A lysine in one of the target's loops stood out at this site, because the starting binder both leaned against it and hydrogen-bonded to its backbone. The target was a GIY-YIG domain-containing protein from the Patescibacteria group, and the binder was a 92-residue helical minibinder.

Target sequence: MPRILTWSSLQLLESSIIDNLPQEAGVYRLSYKSADGPYYVFYVGQADNIRERLTQHLNGINTNPCVTTYIKNLKCYFVYTLIAESNLRKDIERTNYDHFKPKCNVQMPAGNFIDINYN

Starting binder sequence: SLKEKEKKAFKSFEKLVKNFIKKAKSKELKKNLKKIDKAVKKESLEEIFDVLKDSNFSKNADILIKILHVAQLIVRGDFKEAEEVVEEYLSE

Computed backbone of the complex, before any changes:
Amino acid sequence: MPRILTWSSLQLLESSIIDNLPQEAGVYRLSYKSADGPYYVFYVGQADNIRERLTQHLNGINTNPCVTTYIKNLKCYFVYTLIAESNLRKDIERTNYDHFKPKCNVQMPAGNFIDINYN
Amino acid sequence: SLKEKEKKAFKSFEKLVKNFIKKAKSKELKKNLKKIDKAVKKESLEEIFDVLKDSNFSKNADILIKILHVAQLIVRGDFKEAEEVVEEYLSE
Repeated sequence: MPRILTWSSLQLLESSIIDNLPQEAGVYRLSYKSADGPYYVFYVGQADNIRERLTQHLNGINTNPCVTTYIKNLKCYFVYTLIAESNLRKDIERTNYDHFKPKCNVQMPAGNFIDINYN
Repeated sequence: SLKEKEKKAFKSFEKLVKNFIKKAKSKELKKNLKKIDKAVKKESLEEIFDVLKDSNFSKNADILIKILHVAQLIVRGDFKEAEEVVEEYLSE
């Protein structure tokens, strides 16, 4: 059976929404909406403070050029799950990377595969 | 060699960009794609991303996504896959 995580709803990547996020540790995915179709995950991450990290991405701070380019040119969204334990966050981040094969991640995250829900 | 594989990937990438230039319907898109073509010809990932940062592709997201996909494969050193993805996009 997969480990059951509490994922947020899909939220628009904008300052008014990010400013209301908890300052807590978690795992997140960034996605864009295609004109004709679904949302595509282009980046996965984890952080000690998801509000701070998503603010950094929105503002192009400590963010790789691929992510910055997506956010500048496309309508982008995020989901997150709050996870206090660092090793579990690393495992979830790696599992998201393996599952979504996000185009903007440069290196495979450290961590082990674990069976999780994605929504 | 690794440098030979990288050169082949950039040459393949240039073919894709030139194909987009040929099909481009606006002067602005053509101008931006020509800047990308020059950067690809120089084999400069840094310059490619600089052009992408300074350009507006919001009306041409499908082209932007394809360019980013190939560029990121080259960043990762996945040169054979970059060539394969280019051929896929050229066949569309």

All structures and changes in binding described here were computed, and none was measured.

That lysine was target K103. The binder's fourth helix lay against its loop and reached target Y32, Y70 and L74, while the third helix and the following loop ran along the target helix spanning P65 to N73. In each trial, a script mutated the parent, meaning the best design up to that point.

## Trial 1: F49Y, F57L, I65V, R76H

In the parent, F49 rested on target P65 and C66, F57 made a backbone hydrogen bond to target N73, and I65 lay against target Y32 and L74. Binder R76 hydrogen-bonded to the backbone of target P102, K103 and N105. With F49Y, F57L, I65V and R76H present, predicted binding appeared greatly diminished. No reliable pose emerged. Histidine was probably too short to replace arginine's bonds, although any of the mutations could have contributed.

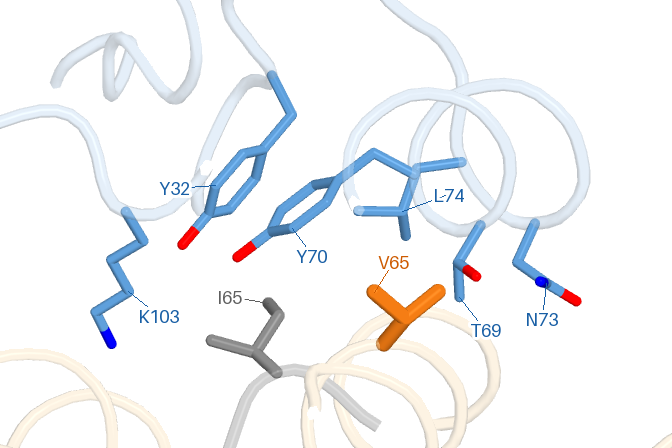
I65V is shown near target Y32, Y70 and L74, with the old side chain gray, the new one orange and target residues blue. Throughout, dashed lines are the polar contacts of just the one model drawn; the text goes by what most predictions agree on, which may be fewer bonds.

## Trial 2: K53R, R76E

K53R changed a third-helix residue that touched target T68 and made a backbone hydrogen bond to target K72. R76E reversed the charge facing the target's K103 loop. So edited, the binder was predicted to bind far less strongly, and its placement became uncertain. A glutamate side chain cannot donate hydrogen bonds to backbone carbonyls, which offered a likely reason, though neither mutation was isolated.

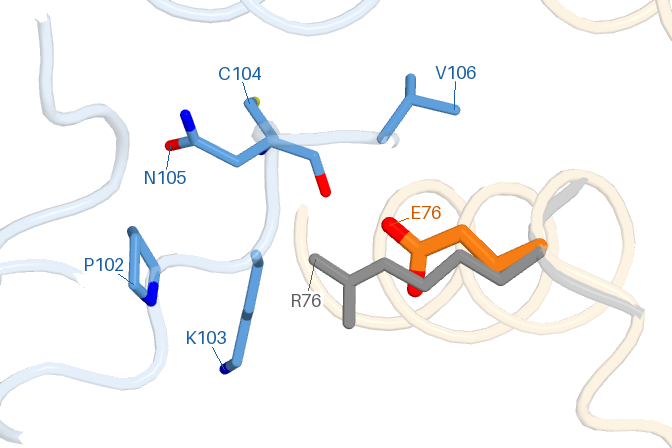
R76E is laid onto the parent's pose beside target P102, K103 and N105.

## Trial 3: L52V, D54G, S58T, I65T

Binder L52, D54 and S58 only grazed the target helix around K72 and N73, whereas binder I65 sat against target Y32 and L74. Against the parent, the L52V, D54G, S58T and I65T variant lost heavily on predicted affinity. It had no dependable pose. Glycine may have loosened the third helix, and polar threonine may have suited the hydrophobic patch poorly.

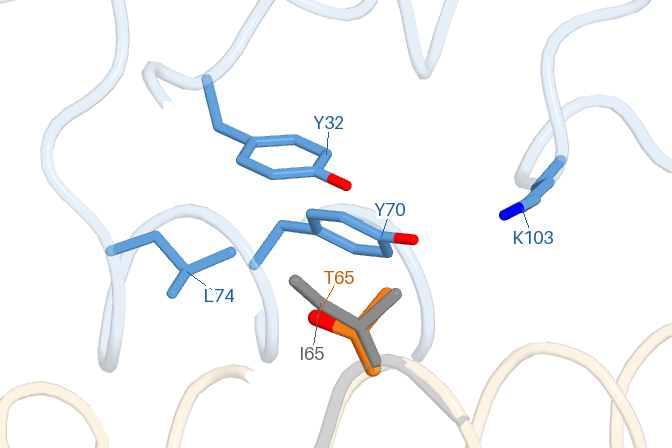
I65T is overlaid on the parent's pose near target Y32, Y70 and L74.

## Trial 4: F49W, L52I, L68R, R76A

Binder F49 covered target P65 and C66, and binder L52 brushed the same helix. On the fourth helix, L68 met target T69 and Y70, and R76 held the target's K103 loop. The binder was modified through F49W, L52I, L68R and R76A, and its computed affinity fell sharply. No clear complex formed in the prediction. Burying a charge at 68 and losing the bonds from 76 were both plausible causes.

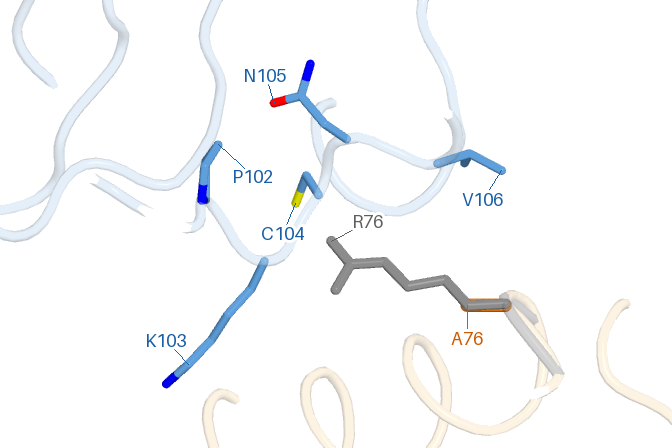
R76A is placed on the parent's pose beside target P102, K103 and N105.

## Trial 5: H69W

H69W enlarged the fourth-helix histidine that leaned on target K103. In its presence, modelled binding appeared diminished. The tryptophan could not be placed with confidence, so contacts gave no explanation. The larger ring may have been hard to accommodate among this parent's side chains.

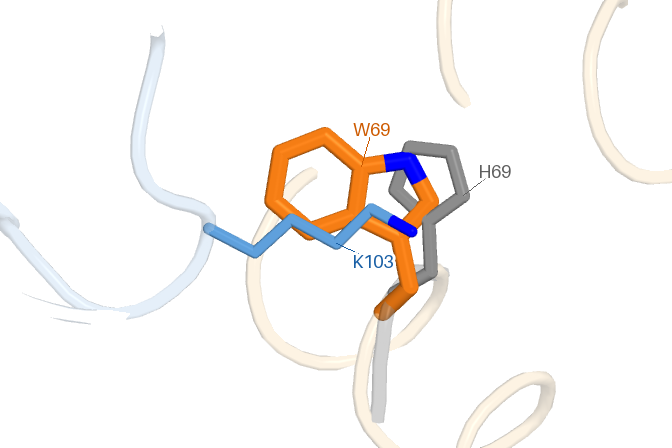
H69W is laid onto the parent's pose next to target K103.

## Trial 6: L68Y, H69D

L68Y replaced the leucine against target T69 and Y70, and H69D replaced the histidine against target K103. With both mutations, the binder was expected to bind much less strongly. The pose was unresolved. Tyrosine may have crowded the target helix, but its effect could not be separated from the aspartate's. The starting design remained the parent.

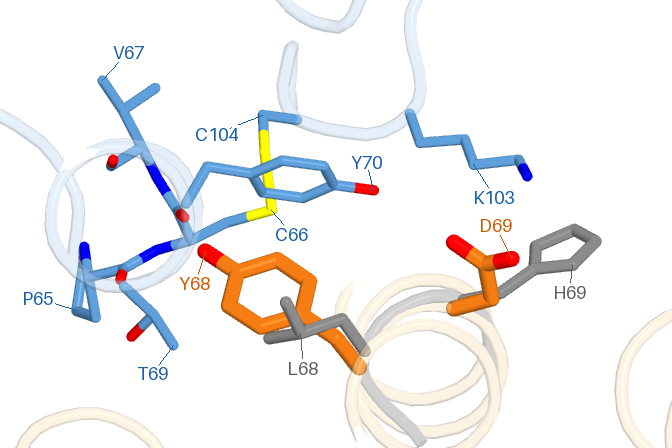
L68Y and H69D are overlaid on the parent's pose near target T69, Y70 and K103.

## Trial 7: K53Q

K53Q put a neutral amide in place of the lysine that touched target T68 and shared a backbone hydrogen bond with target K72. This variant beat the parent on predicted affinity and was carried forward. Q53 kept the backbone bond but gave up the T68 contact, so no added contact explained the gain. Removing a positive charge near target K72 may have eased local repulsion.

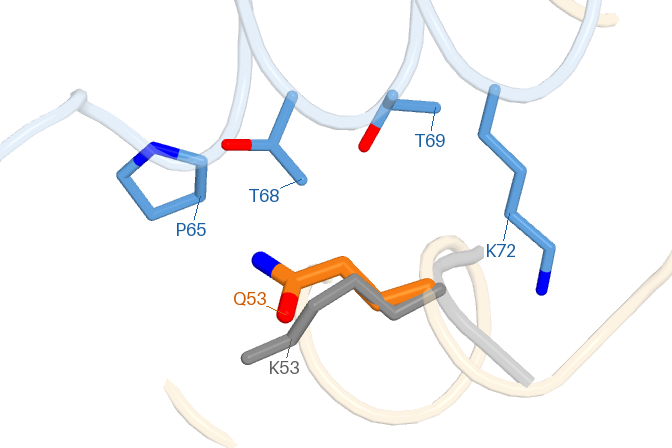
K53Q is shown with target P65, T68, T69 and K72.

## Trial 8: V17I, N19K, Q53F, S55Y

Binder V17 and N19, on the first helix, had no lasting target contact, while Q53 and loop residue S55 each made a backbone hydrogen bond to target K72. After V17I, N19K, Q53F and S55Y, computed affinity fell. Both backbone bonds survived, and F53 settled against target T68. The contacts did not account for the loss, though aromatic rings may have been unsuitable at these formerly polar positions.

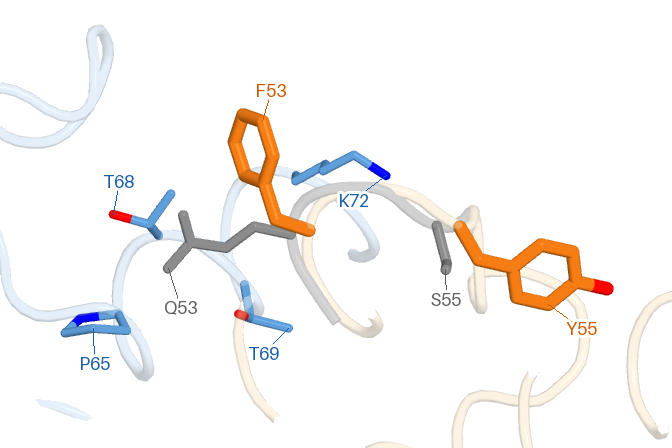
Q53F and S55Y are shown near target T68, T69 and K72.

## Trial 9: L68R

L68R alone changed the leucine that, in this parent, nestled against target C66, T69 and Y70. In its presence, predicted binding appeared severely diminished, with no trustworthy pose. A long, charged side chain probably could not fit or stay solvated so close to the target helix. This mutation might by itself have accounted for the loss in trial 4.

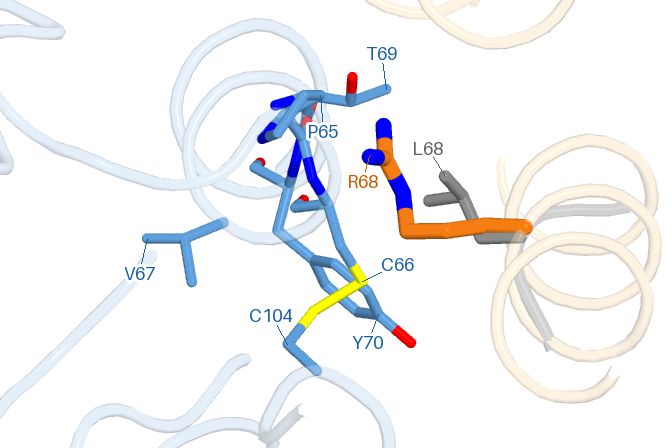
L68R is placed on the parent's pose among target C66, T69 and Y70.

## Trial 10: F49W

F49W enlarged the third-helix ring that rested on target P65. Edited this way, the binder was predicted to bind far more strongly, and it became the parent. W49 covered both target P65 and C66, while binder L52 gained packing against target T69 and a backbone hydrogen bond to target K72. Proline stacks well on aromatic faces, and the broader indole probably seated the helix better. Any such benefit had been hidden in trial 4.

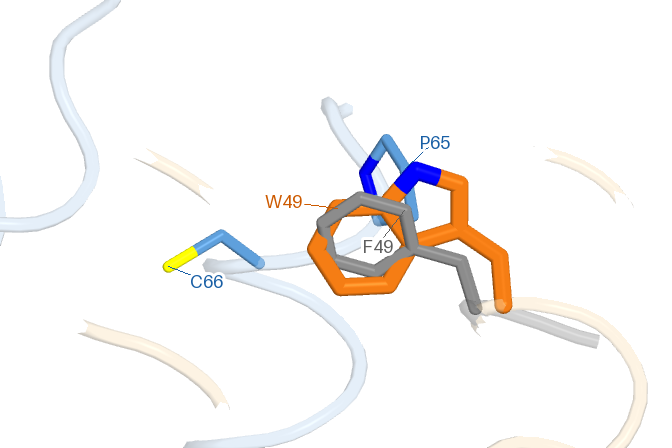
F49W is shown against target P65 and C66.

## Trial 11: Q53E, N56P, F57L, I65L

Binder Q53 and F57 made backbone hydrogen bonds to target K72 and N73, respectively. Binder N56 skimmed target N73, and I65 contacted target Y32, Y70 and L74. Against the parent, the Q53E, N56P, F57L and I65L variant lost badly on modelled affinity.

E53 lay against target K72 without the backbone bond, and L65 missed target L74. Binder L52 and S55 also lost their bonds to K72, and W49 slipped off target C66, although L57 kept its backbone bond. Such scattered losses suggested a shifted helix and loop, with no single mutation clearly responsible.

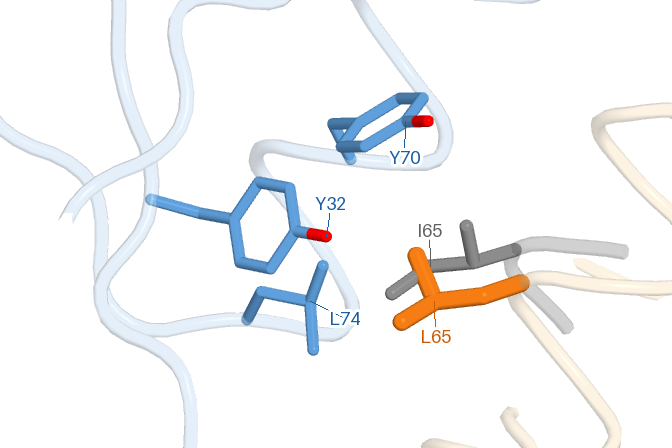
I65L is shown with target Y32, Y70 and L74.

## Trial 12: N56Y, F57N

In the binder's loop, N56 made only glancing contact with target N73, to which F57 formed a backbone hydrogen bond. The loop was modified through N56Y and F57N, and predicted affinity dropped steeply. No convincing pose remained. A backbone bond does not require a particular side chain, so the phenyl ring may have helped shape the loop, though the new tyrosine could also have interfered.

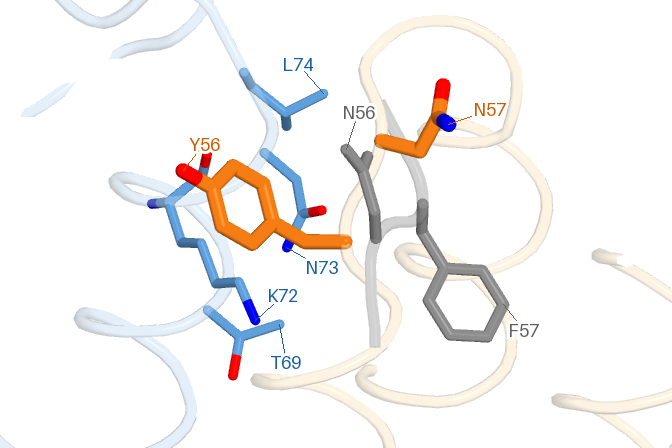
N56Y and F57N are laid onto the parent's pose near target K72, N73 and L74.

## Trial 13: W49Y, A61I, H69D, E92Q

Binder W49 covered target P65 and C66, A61 just reached target L74, H69 leaned on target K103, and the terminal E92 had no stable contact. With W49Y, A61I, H69D and E92Q present, computed binding appeared diminished.

Y49 kept both partners, I61 pressed on target L74, D69 formed a salt bridge with target K103, and Q53 gained hydrogen bonds to target P65 and T69. However, binder L52, S55 and S58 lost backbone bonds to target K72 or N73. Those losses, or the smaller ring at 49, may have outweighed the additions.

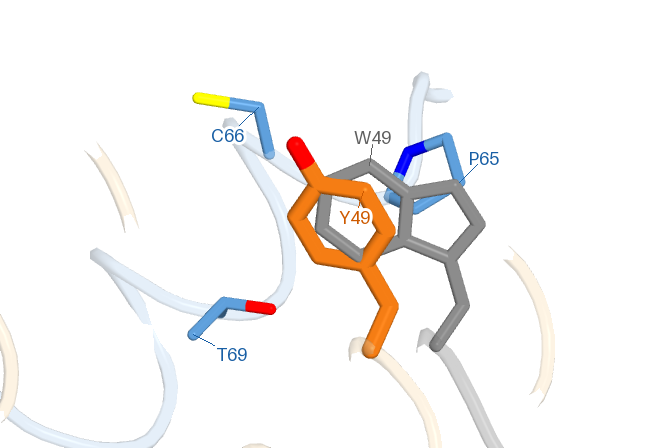
W49Y is shown beside target P65, C66 and T69.

## Trial 14: E47K, D50K

E47K and D50K reversed two charges on the third helix, where neither residue touched the target consistently. With this pair, the binder was expected to bind more strongly, and both mutations were kept. Neither lysine made a lasting contact, leaving the gain without a direct explanation. Longer-range electrostatics or a change within the binder's helix were possibilities.

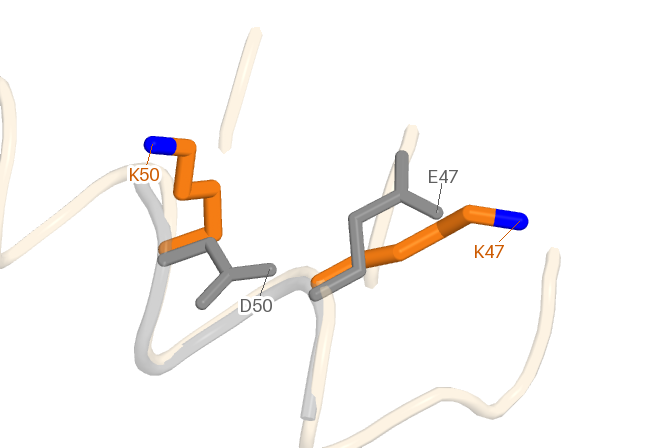
E47K and D50K are shown with no target residue close enough to draw.

## Trial 15: N56D, I65L, L68A, H69W

Binder N56 grazed target N73. On the fourth helix, I65 met target Y32, Y70 and L74, L68 met target C66, T69 and Y70, and H69 met target K103. The N56D, I65L, L68A and H69W variant won on predicted affinity and replaced the parent.

L65 and W69 kept their predecessors' partners, while D56 and A68 had no steady contacts. Binder W49 reached target T69, and Q53 hydrogen-bonded to target T69 and the backbone of target P65. Binder L52 and S55 lost their bonds to target K72, and L52 also came off T69. Since H69W alone had been unfavorable, context apparently mattered. The small alanine may have let the helices settle differently, but no variant isolated it.

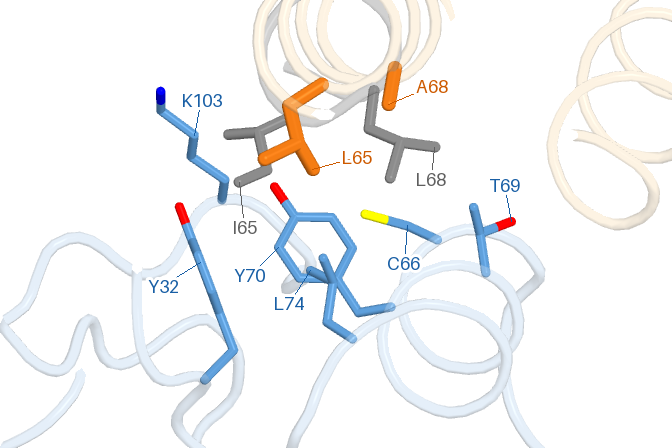
I65L and L68A are shown among target Y32, C66, T69, Y70 and L74.

## Trial 16: L65M

Binder L65 sat in the patch formed by target Y32, Y70 and L74. With L65M as the only modification, modelled affinity fell. Methionine kept those partners, but binder F57 lost its packing on target N73 and L74, while new contacts appeared at target T68 and T69. The longer, more flexible side chain may have displaced the neighboring loop.

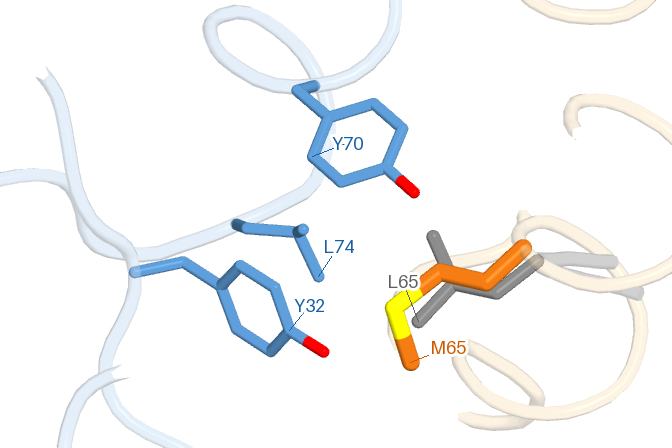
L65M is shown against target Y32, Y70 and L74.

## Trial 17: S55A, F57E, A61N, L65Y

Binder S55 and A61 lightly touched target N73 and L74, respectively. Binder F57 lay across target T69, N73 and L74, and L65 against target Y32, Y70 and L74. In the presence of S55A, F57E, A61N and L65Y, predicted binding appeared greatly diminished, and the parent was retained. The variant could not be placed reliably. Surrounding target L74 with more polar groups probably disrupted a hydrophobic cluster, although individual effects were unresolved.

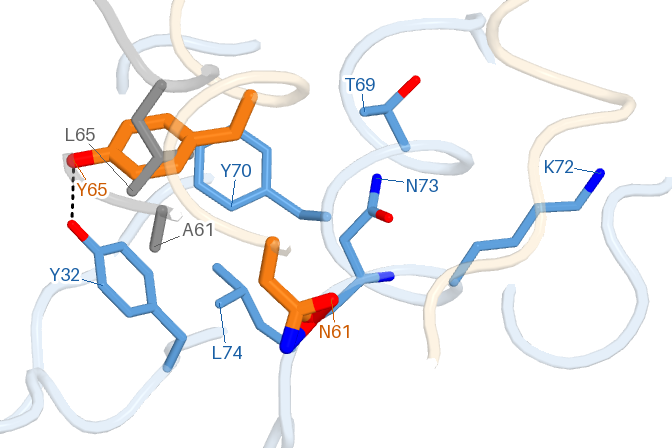
L65Y and A61N are shown near target Y32, Y70, N73 and L74.

## The final design and the target's preferences

The best design came from trial 15. It carried E47K, F49W, D50K, K53Q, N56D, I65L, L68A and H69W, and was predicted to bind far better than the start, with a confidently modelled interface.

Final binder sequence: SLKEKEKKAFKSFEKLVKNFIKKAKSKELKKNLKKIDKAVKKESLEKIWKVLQDSDFSKNADILLKIAWVAQLIVRGDFKEAEEVVEEYLSE

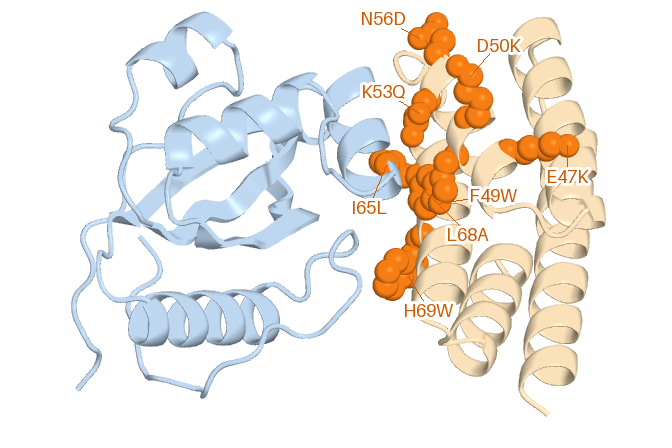
The final complex is shown with the target pale blue, the binder pale orange and side chains that differ from the start as orange spheres.

Along the target helix, the predictions favored tryptophan at binder position 49, over target P65 and C66, and neutral glutamine at 53, which ended up hydrogen-bonding to target P65 and T69. Single mutations supported both choices. Around target L74, they favored hydrophobic side chains: phenylalanine at binder 57 and leucine or isoleucine at 65. Alanine at 68 and tryptophan at 69 were favored only within a combination, as were the lysines at 47 and 50.

At the target's K103 loop, the favored designs kept long hydrogen-bond donors, with binder R76 reaching the backbone of target P102, K103 and N105, and binder Q72 that of target C104. Binder V75 rested on target V106, and binder D54 formed a salt bridge with target K72 in the final design. Q72 and V75 were never varied, so their roles rested on structure alone.

The predictions argued most directly against arginine at binder 68, methionine at 65, and tryptophan at 69 added alone to the starting design. Every variant that replaced F57 or R76, or put a polar group at 65, also fared far worse, though always alongside other mutations.